# A nanobody against a bacterial cupin domain

The starting design is a nanobody that rests all three CDR loops on the strands and adjoining loops of its target, a bacterial (S)-ureidoglycine aminohydrolase cupin domain-containing protein. All structures and binding changes here come from computer prediction, not from experiments.

Target: MPSMYHQPPTAVTGPLEPRGQREGADSGDPQIAWTAFDSSDDVKVGVWEAAAGGWPIVNRENTETCYIISGRATITDDETGEKNEISAGHVVTFPKGWSGRWDVTETIRKVYCIAVPATDG

Starting nanobody: EVQLVESGGGLVQAGGSLRLSCAASGFTYDEGNTYWYRQAPGKQRVVVASISFTGRIKYSNSVKGRFTISRDNAKNTVYLQMNSLKPEDTAVYYCARDGFTPGYVTRHWGQGTQVTVSS

The two are predicted to dock like this:
Amino acid sequence: MPSMYHQPPTAVTGPLEPRGQREGADSGDPQIAWTAFDSSDDVKVGVWEAAAGGWPIVNRENTETCYIISGRATITDDETGEKNEISAGHVVTFPKGWSGRWDVTETIRKVYCIAVPATDG
Amino acid sequence: EVQLVESGGGLVQAGGSLRLSCAASGFTYDEGNTYWYRQAPGKQRVVVASISFTGRIKYSNSVKGRFTISRDNAKNTVYLQMNSLKPEDTAVYYCARDGFTPGYVTRHWGQGTQVTVSS
């Protein structure tokens, strides 16, 4: 029987594990950090942060919903050309298959929840 | 280049044991979970054991108590110790591991190792 998962507020607001430059960045030098939390097998949960910079996303493999804690980015949707600014308080969903780009203008921090393929493959 | 290499499969009599190994290389981050799947002839591939990046372990009911998953981080290798083997355990066994970064998860697969349990 699974128990619930939880993290203290300091895991969300405190220091994150540095991970270097965001792979695929094509503008700026966006340094990223994240700390992954233990969670059920069907989602990945954690906190992620990126400094200013930009990168494309091509054909996302997983749906991600996230809550923006702080910072600012412009998200461009490749299919429609629509640009949306995201910042503190936004709930944002990037569906599986989505293509677009992030352009971070102020260091952005988010709680993420990423759907993972079911255990049957 | 990400690779998963399974080894340790073979032919064994019912009641016997085998230890499978899954050696991983080329993964940038450690936050990926590792899974053992099996695919019996004519059946769909199913997970039988998993170990999370934090060490949380799960087993399917069909193998619980007989199989043990473990991890050696120094060797970047995950093992499946299979005891009390039954003919119903005959399958190709696949190691899988998530290449995890926030916003992006890809499940990578080994090529599989055959386990055949004779009566």

Numbering runs sequentially along each chain, without an antibody scheme. In CDR1, Tyr29 lies against target Trp34 and Glu31 pairs with target Arg19. In CDR2, Arg56 and Lys58 form salt bridges with target Asp38 and Asp41. CDR3 sets Phe100 and Pro102 against a largely aromatic patch around target Tyr112, then runs along target Arg60, Glu61 and Asn62.

## CDR3 and the target's strands

The first candidate combines E31F, D98W and G103W, and scores below the starting design. It has no reliable pose, so its contacts are unknown. Losing the salt bridge to target Arg19 may hurt, as may fitting in three bulky rings.

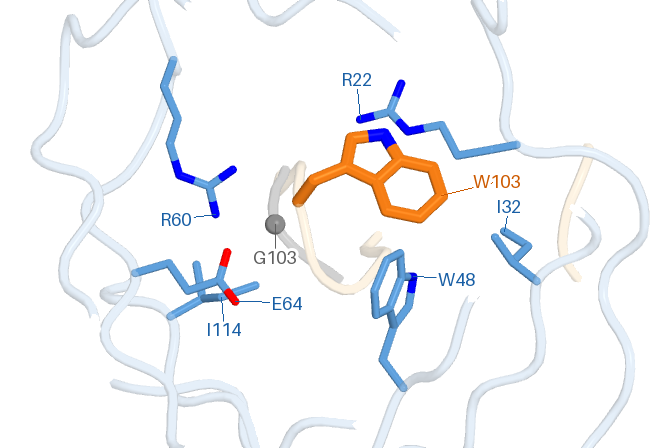
G103W near target Arg22, Trp48 and Arg60, with the old side chain gray, the new one orange and target residues blue. The close-ups each come from a single predicted structure, whose polar contacts are dashed; some don't hold up in repeat predictions, and the text doesn't count them.

F100R alone is predicted to diminish binding. Binder Phe100 rests on target Ala36, Lys44 and Tyr112, whereas the arginine variant cannot be placed with confidence. A positive charge beside that lysine is a plausible cause.

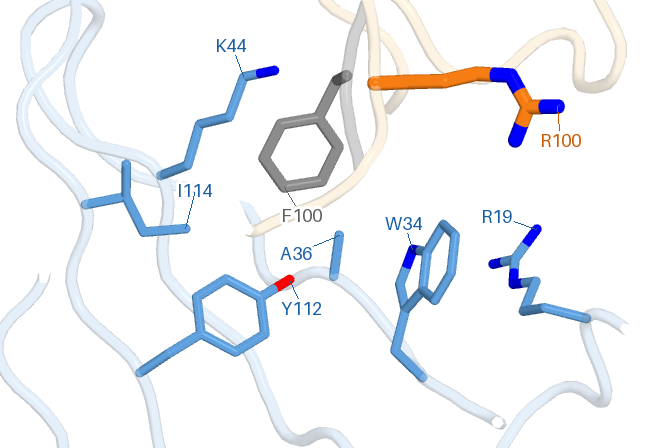
F100R among target Trp34, Ala36, Lys44 and Tyr112.

Together, N33Q, K58R and P102Y score far above the start, making this candidate the running best. In CDR1, Gln33 hydrogen-bonds to target Asp41, which the shorter asparagine only grazes, while binder Arg58 preserves the salt bridge there. Binder Tyr102 leaves the proline's aromatic patch for target Arg22, Glu23 and Ile32, with a backbone hydrogen bond to that arginine. Elsewhere, binder Tyr35 gains a hydrogen bond to target Lys44, and binder Phe100 loses contact with it. The gain cannot be assigned to any one substitution.

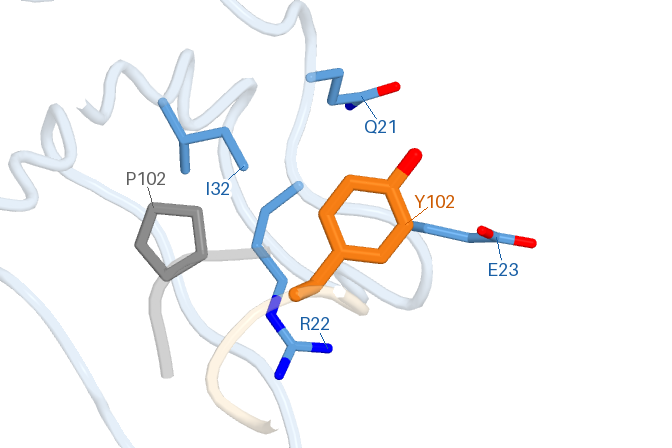
P102Y near target Arg22, Glu23 and Ile32, with the old binder laid onto the new pose.

A candidate with E31D, V105T and R107I falls far below the running best. No dependable pose emerges. Binder Val105 ordinarily sits against target Ile114 and Val116, a greasy surface that may suit threonine poorly, and isoleucine cannot reproduce a side-chain hydrogen bond from binder Arg107 to the backbone of target Asp41.

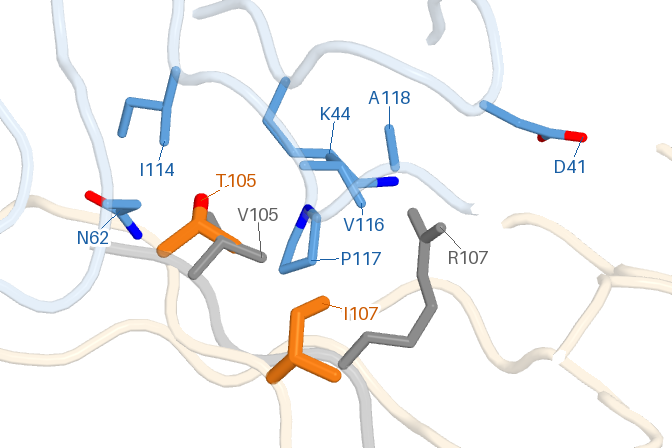
V105T and R107I beside target Asp41, Lys44, Ile114 and Val116.

## Around target Arg22, Trp34 and Arg60

Y104K, in CDR3, is predicted to diminish binding. The tyrosine lies along target Arg60 and Glu61, while the lysine merely brushes target Glu61 and Asn62. A broad ring seems more useful here than a flexible charge.

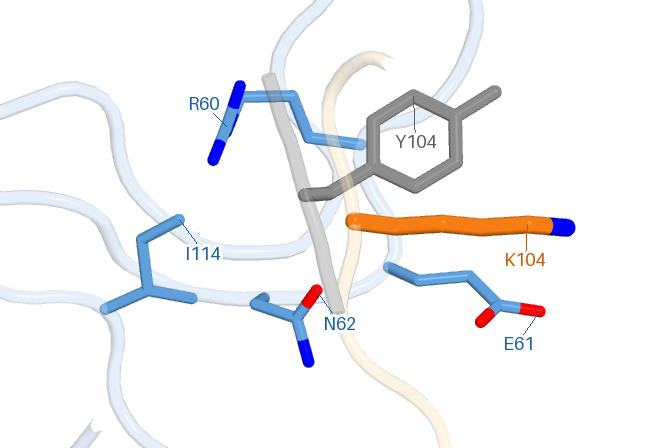
Y104K beside target Arg60, Glu61 and Asn62.

One position earlier, G103D is predicted to boost binding and joins the running best. The aspartate keeps glycine's backbone hydrogen bond to target Arg60 and adds a salt bridge to target Arg22. That charge pair probably outweighs the loss of binder Tyr102's backbone bond to the same Arg22.

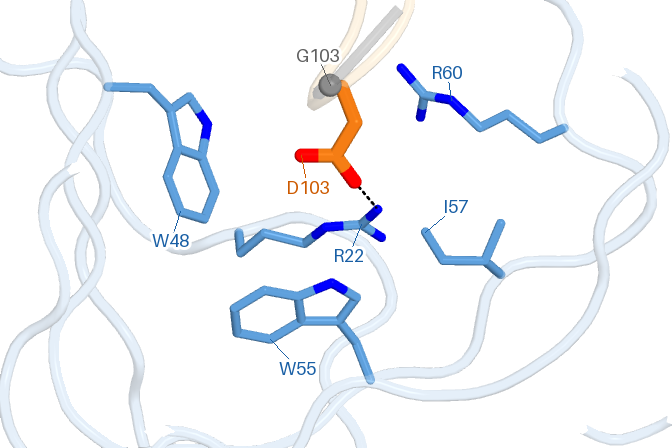
G103D near target Arg22, Ile57 and Arg60.

On this new background, F100R scores about level with the running best and is not kept. The arginine retains contact with target Trp34 and trades packing against target Ala36 for a hydrogen bond to target Tyr112. It may be tolerated now because position 100 no longer leans on target Lys44.

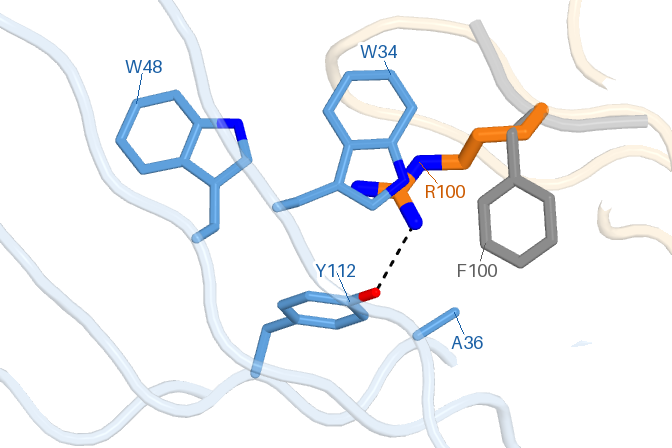
F100R among target Trp34, Ala36, Trp48 and Tyr112.

Combining Y29W, S52G and Y104F puts a candidate below the running best. Both new rings keep their predecessors' packing partners, but glycine gives up binder Ser52's hydrogen bond to target Asp38. That loss is a reasonable suspect, although bonds around target Asp41 also rearrange.

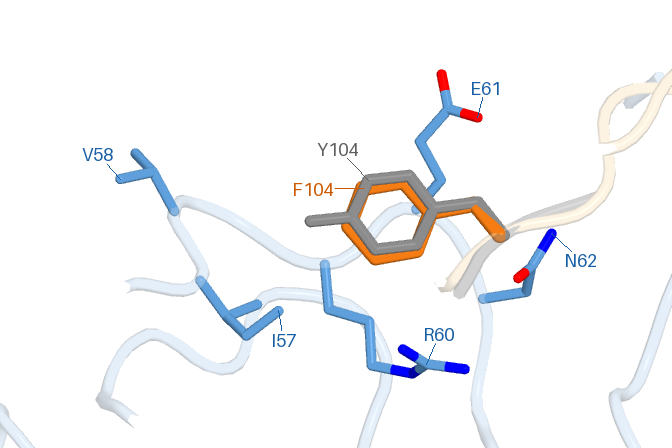
Y104F beside target Ile57, Arg60 and Glu61.

E31D with the reversions R58K and Y102P is predicted to diminish binding sharply. Binder Asp31 and Lys58 both preserve their positions' salt bridges. Binder Pro102, however, leaves target Arg22 and Glu23 for the aromatic patch, and binder Arg107 loses its bond to target Asp41. Proline's constraint on the loop may be responsible, but it is not tested alone.

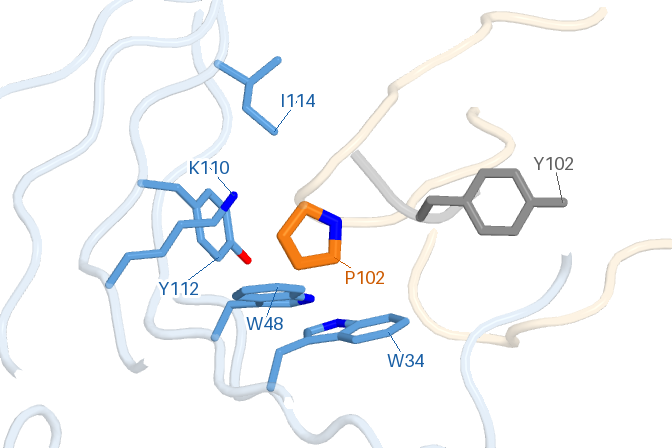
Y102P near target Trp34, Trp48 and Tyr112, with the old binder laid onto the new pose.

## The stretch from target Asp38 to Lys44

The candidate carrying T54V, F100S and R107G scores far below the running best, and its placement is uncertain. Valine lacks the hydroxyl that binder Thr54 offers target Asp38, serine lacks the ring that covers target Trp34, and glycine has no side chain to reach target Asp41 or Val116. Any of these losses could matter.

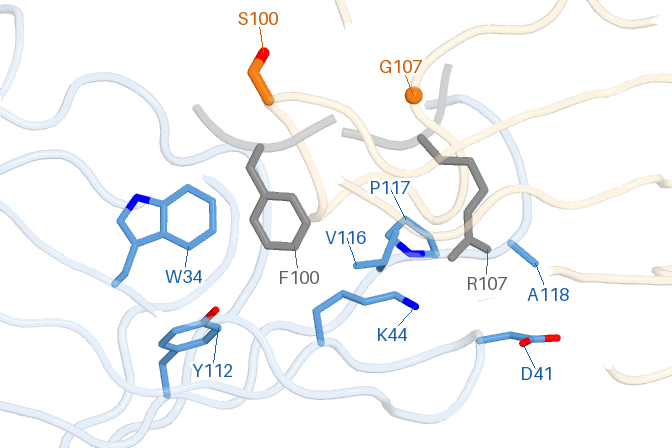
F100S and R107G near target Trp34, Asp41 and Val116, with the variant laid onto the earlier design's pose.

D98T by itself is predicted to diminish binding greatly. At the base of CDR3, Asp98 forms a salt bridge with target Lys44, which threonine scarcely reaches. Hydrogen bonds from binder Tyr35, Thr106 and Arg107 also vanish, suggesting that the charge pair organizes a wider network.

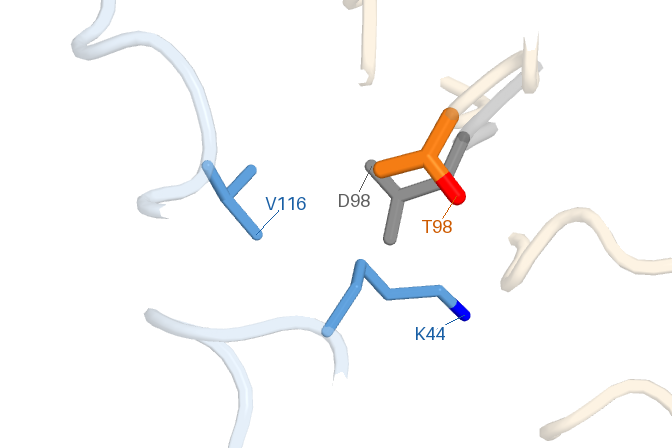
D98T beside target Lys44 and Val116.

In CDR2, S52N scores below the running best. Asparagine still hydrogen-bonds to target Asp38, but binder Tyr35 and Asp98 both lose their bonds to target Lys44. The larger side chain may shift the nanobody enough to disturb these other contacts.

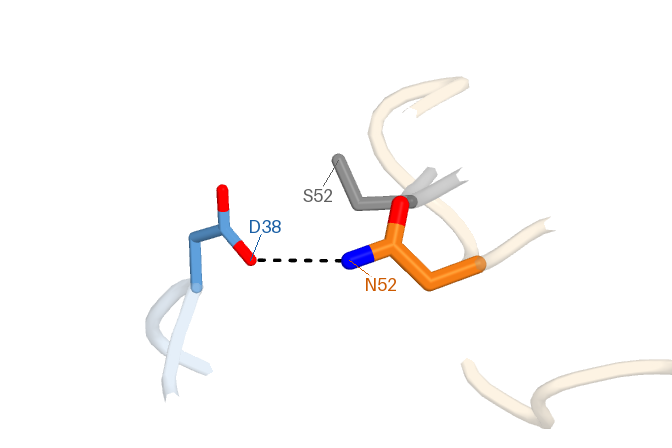
S52N beside target Asp38.

## Across the CDR loops

Y102D leaves predicted binding essentially unchanged, and tyrosine stays. The aspartate exchanges packing against target Arg22 and Glu23 for contact with target Ile32 and a backbone hydrogen bond to target Trp48. Position 102 therefore seems not to require a ring.

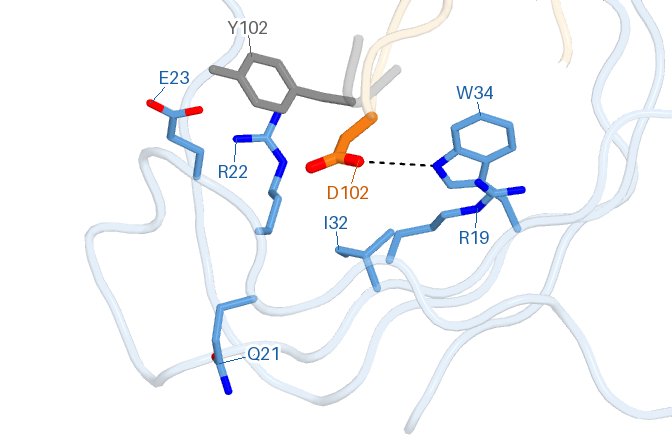
Y102D near target Arg22, Glu23 and Ile32.

With R58Y, D98I and Y104E, the design drops far below the running best. There is no trustworthy pose to inspect, but the substitutions remove the charges that pair with target Asp41 and Lys44, along with the ring against target Arg60. The result agrees with the single substitutions at binder positions 98 and 104.

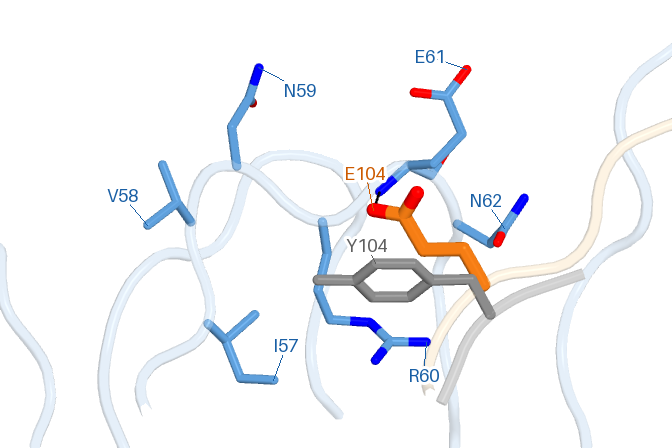
Y104E beside target Ile57, Arg60 and Glu61.

E31D, T54S and F100R together are predicted to boost binding, and all are carried forward. Binder Asp31 holds the salt bridge to target Arg19 and adds a hydrogen bond to target Trp34, while binder Ser54 maintains the bond to target Asp38. Binder Arg100 lies against target Trp34 and Tyr112, hydrogen-bonding to the latter. Since F100R alone is neutral on this background, the gain probably needs at least one of its companions. The earlier setbacks involving E31D likewise may reflect its partners.

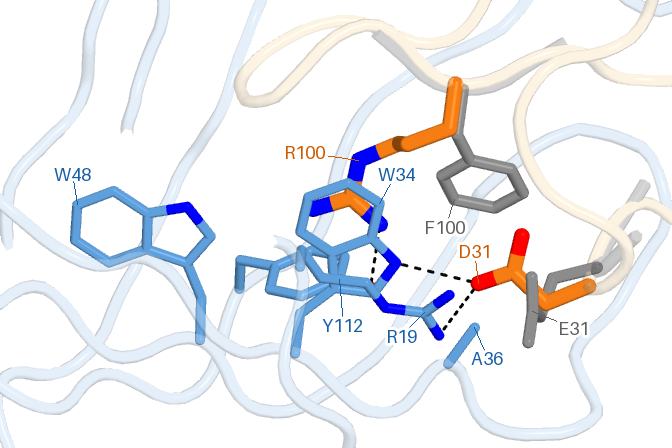
E31D and F100R among target Arg19, Trp34 and Tyr112.

A candidate bearing D31N, S50F and R56Y scores far below the running best. Neutral Asn31 on the binder forfeits the salt bridge to target Arg19. In CDR2, Tyr56 loses arginine's hydrogen bonds to target Ser3 and Met4, and Phe50 makes only glancing contact. Binder Gln33 and Arg58 also lose their bonds to target Asp41, so the cost is probably shared.

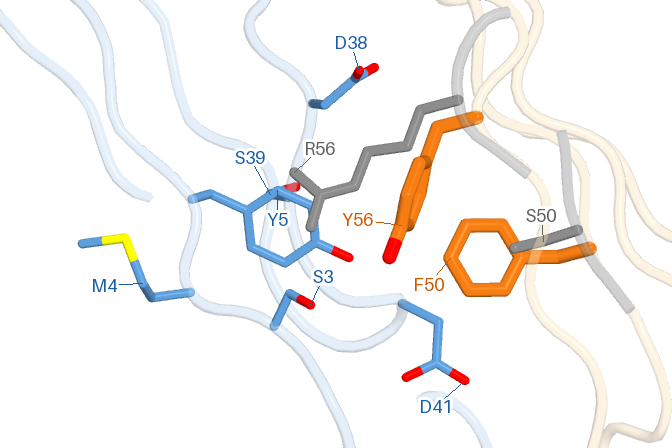
R56Y and S50F near target Ser3, Met4, Tyr5 and Asp38.

## The whole interface

The best design overall carries E31D, N33Q, T54S, K58R, F100R, P102Y and G103D. It scores far above the start, and its interface is predicted with confidence.

Final nanobody: EVQLVESGGGLVQAGGSLRLSCAASGFTYDDGQTYWYRQAPGKQRVVVASISFSGRIRYSNSVKGRFTISRDNAKNTVYLQMNSLKPEDTAVYYCARDGRTYDYVTRHWGQGTQVTVSS

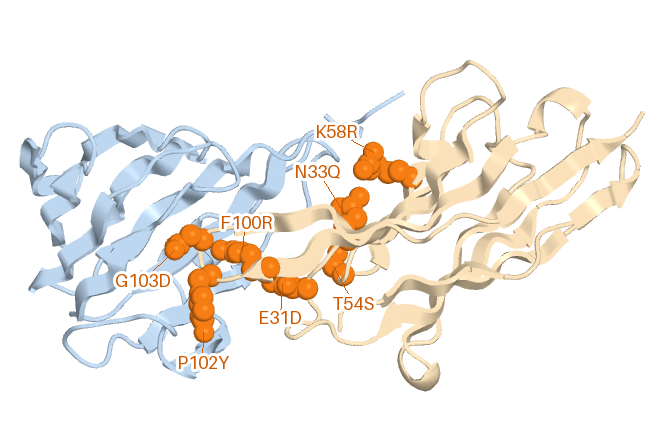
The final complex, with the target pale blue, the binder pale orange and side chains that differ from the start as orange spheres.

The predictions favor a binder that answers this target's charges. Acidic side chains at binder positions 31, 98 and 103 meet target Arg19, Lys44 and Arg22, with single substitutions supporting the last two. Around target Asp38 and Asp41, the favored binder offers small hydroxyl side chains at 52 and 54, glutamine at 33, and arginines at 56, 58 and 107, though most of that evidence comes from combined changes.

For packing, the predictions favor a ring at binder position 104 and probably valine at 105. Position 100 accepts phenylalanine or, once clear of target Lys44, arginine, and position 102 accepts tyrosine or aspartate. They argue against neutralizing the paired charges, replacing serine at 52 or putting a charge at 104, and more tentatively against returning proline to 102.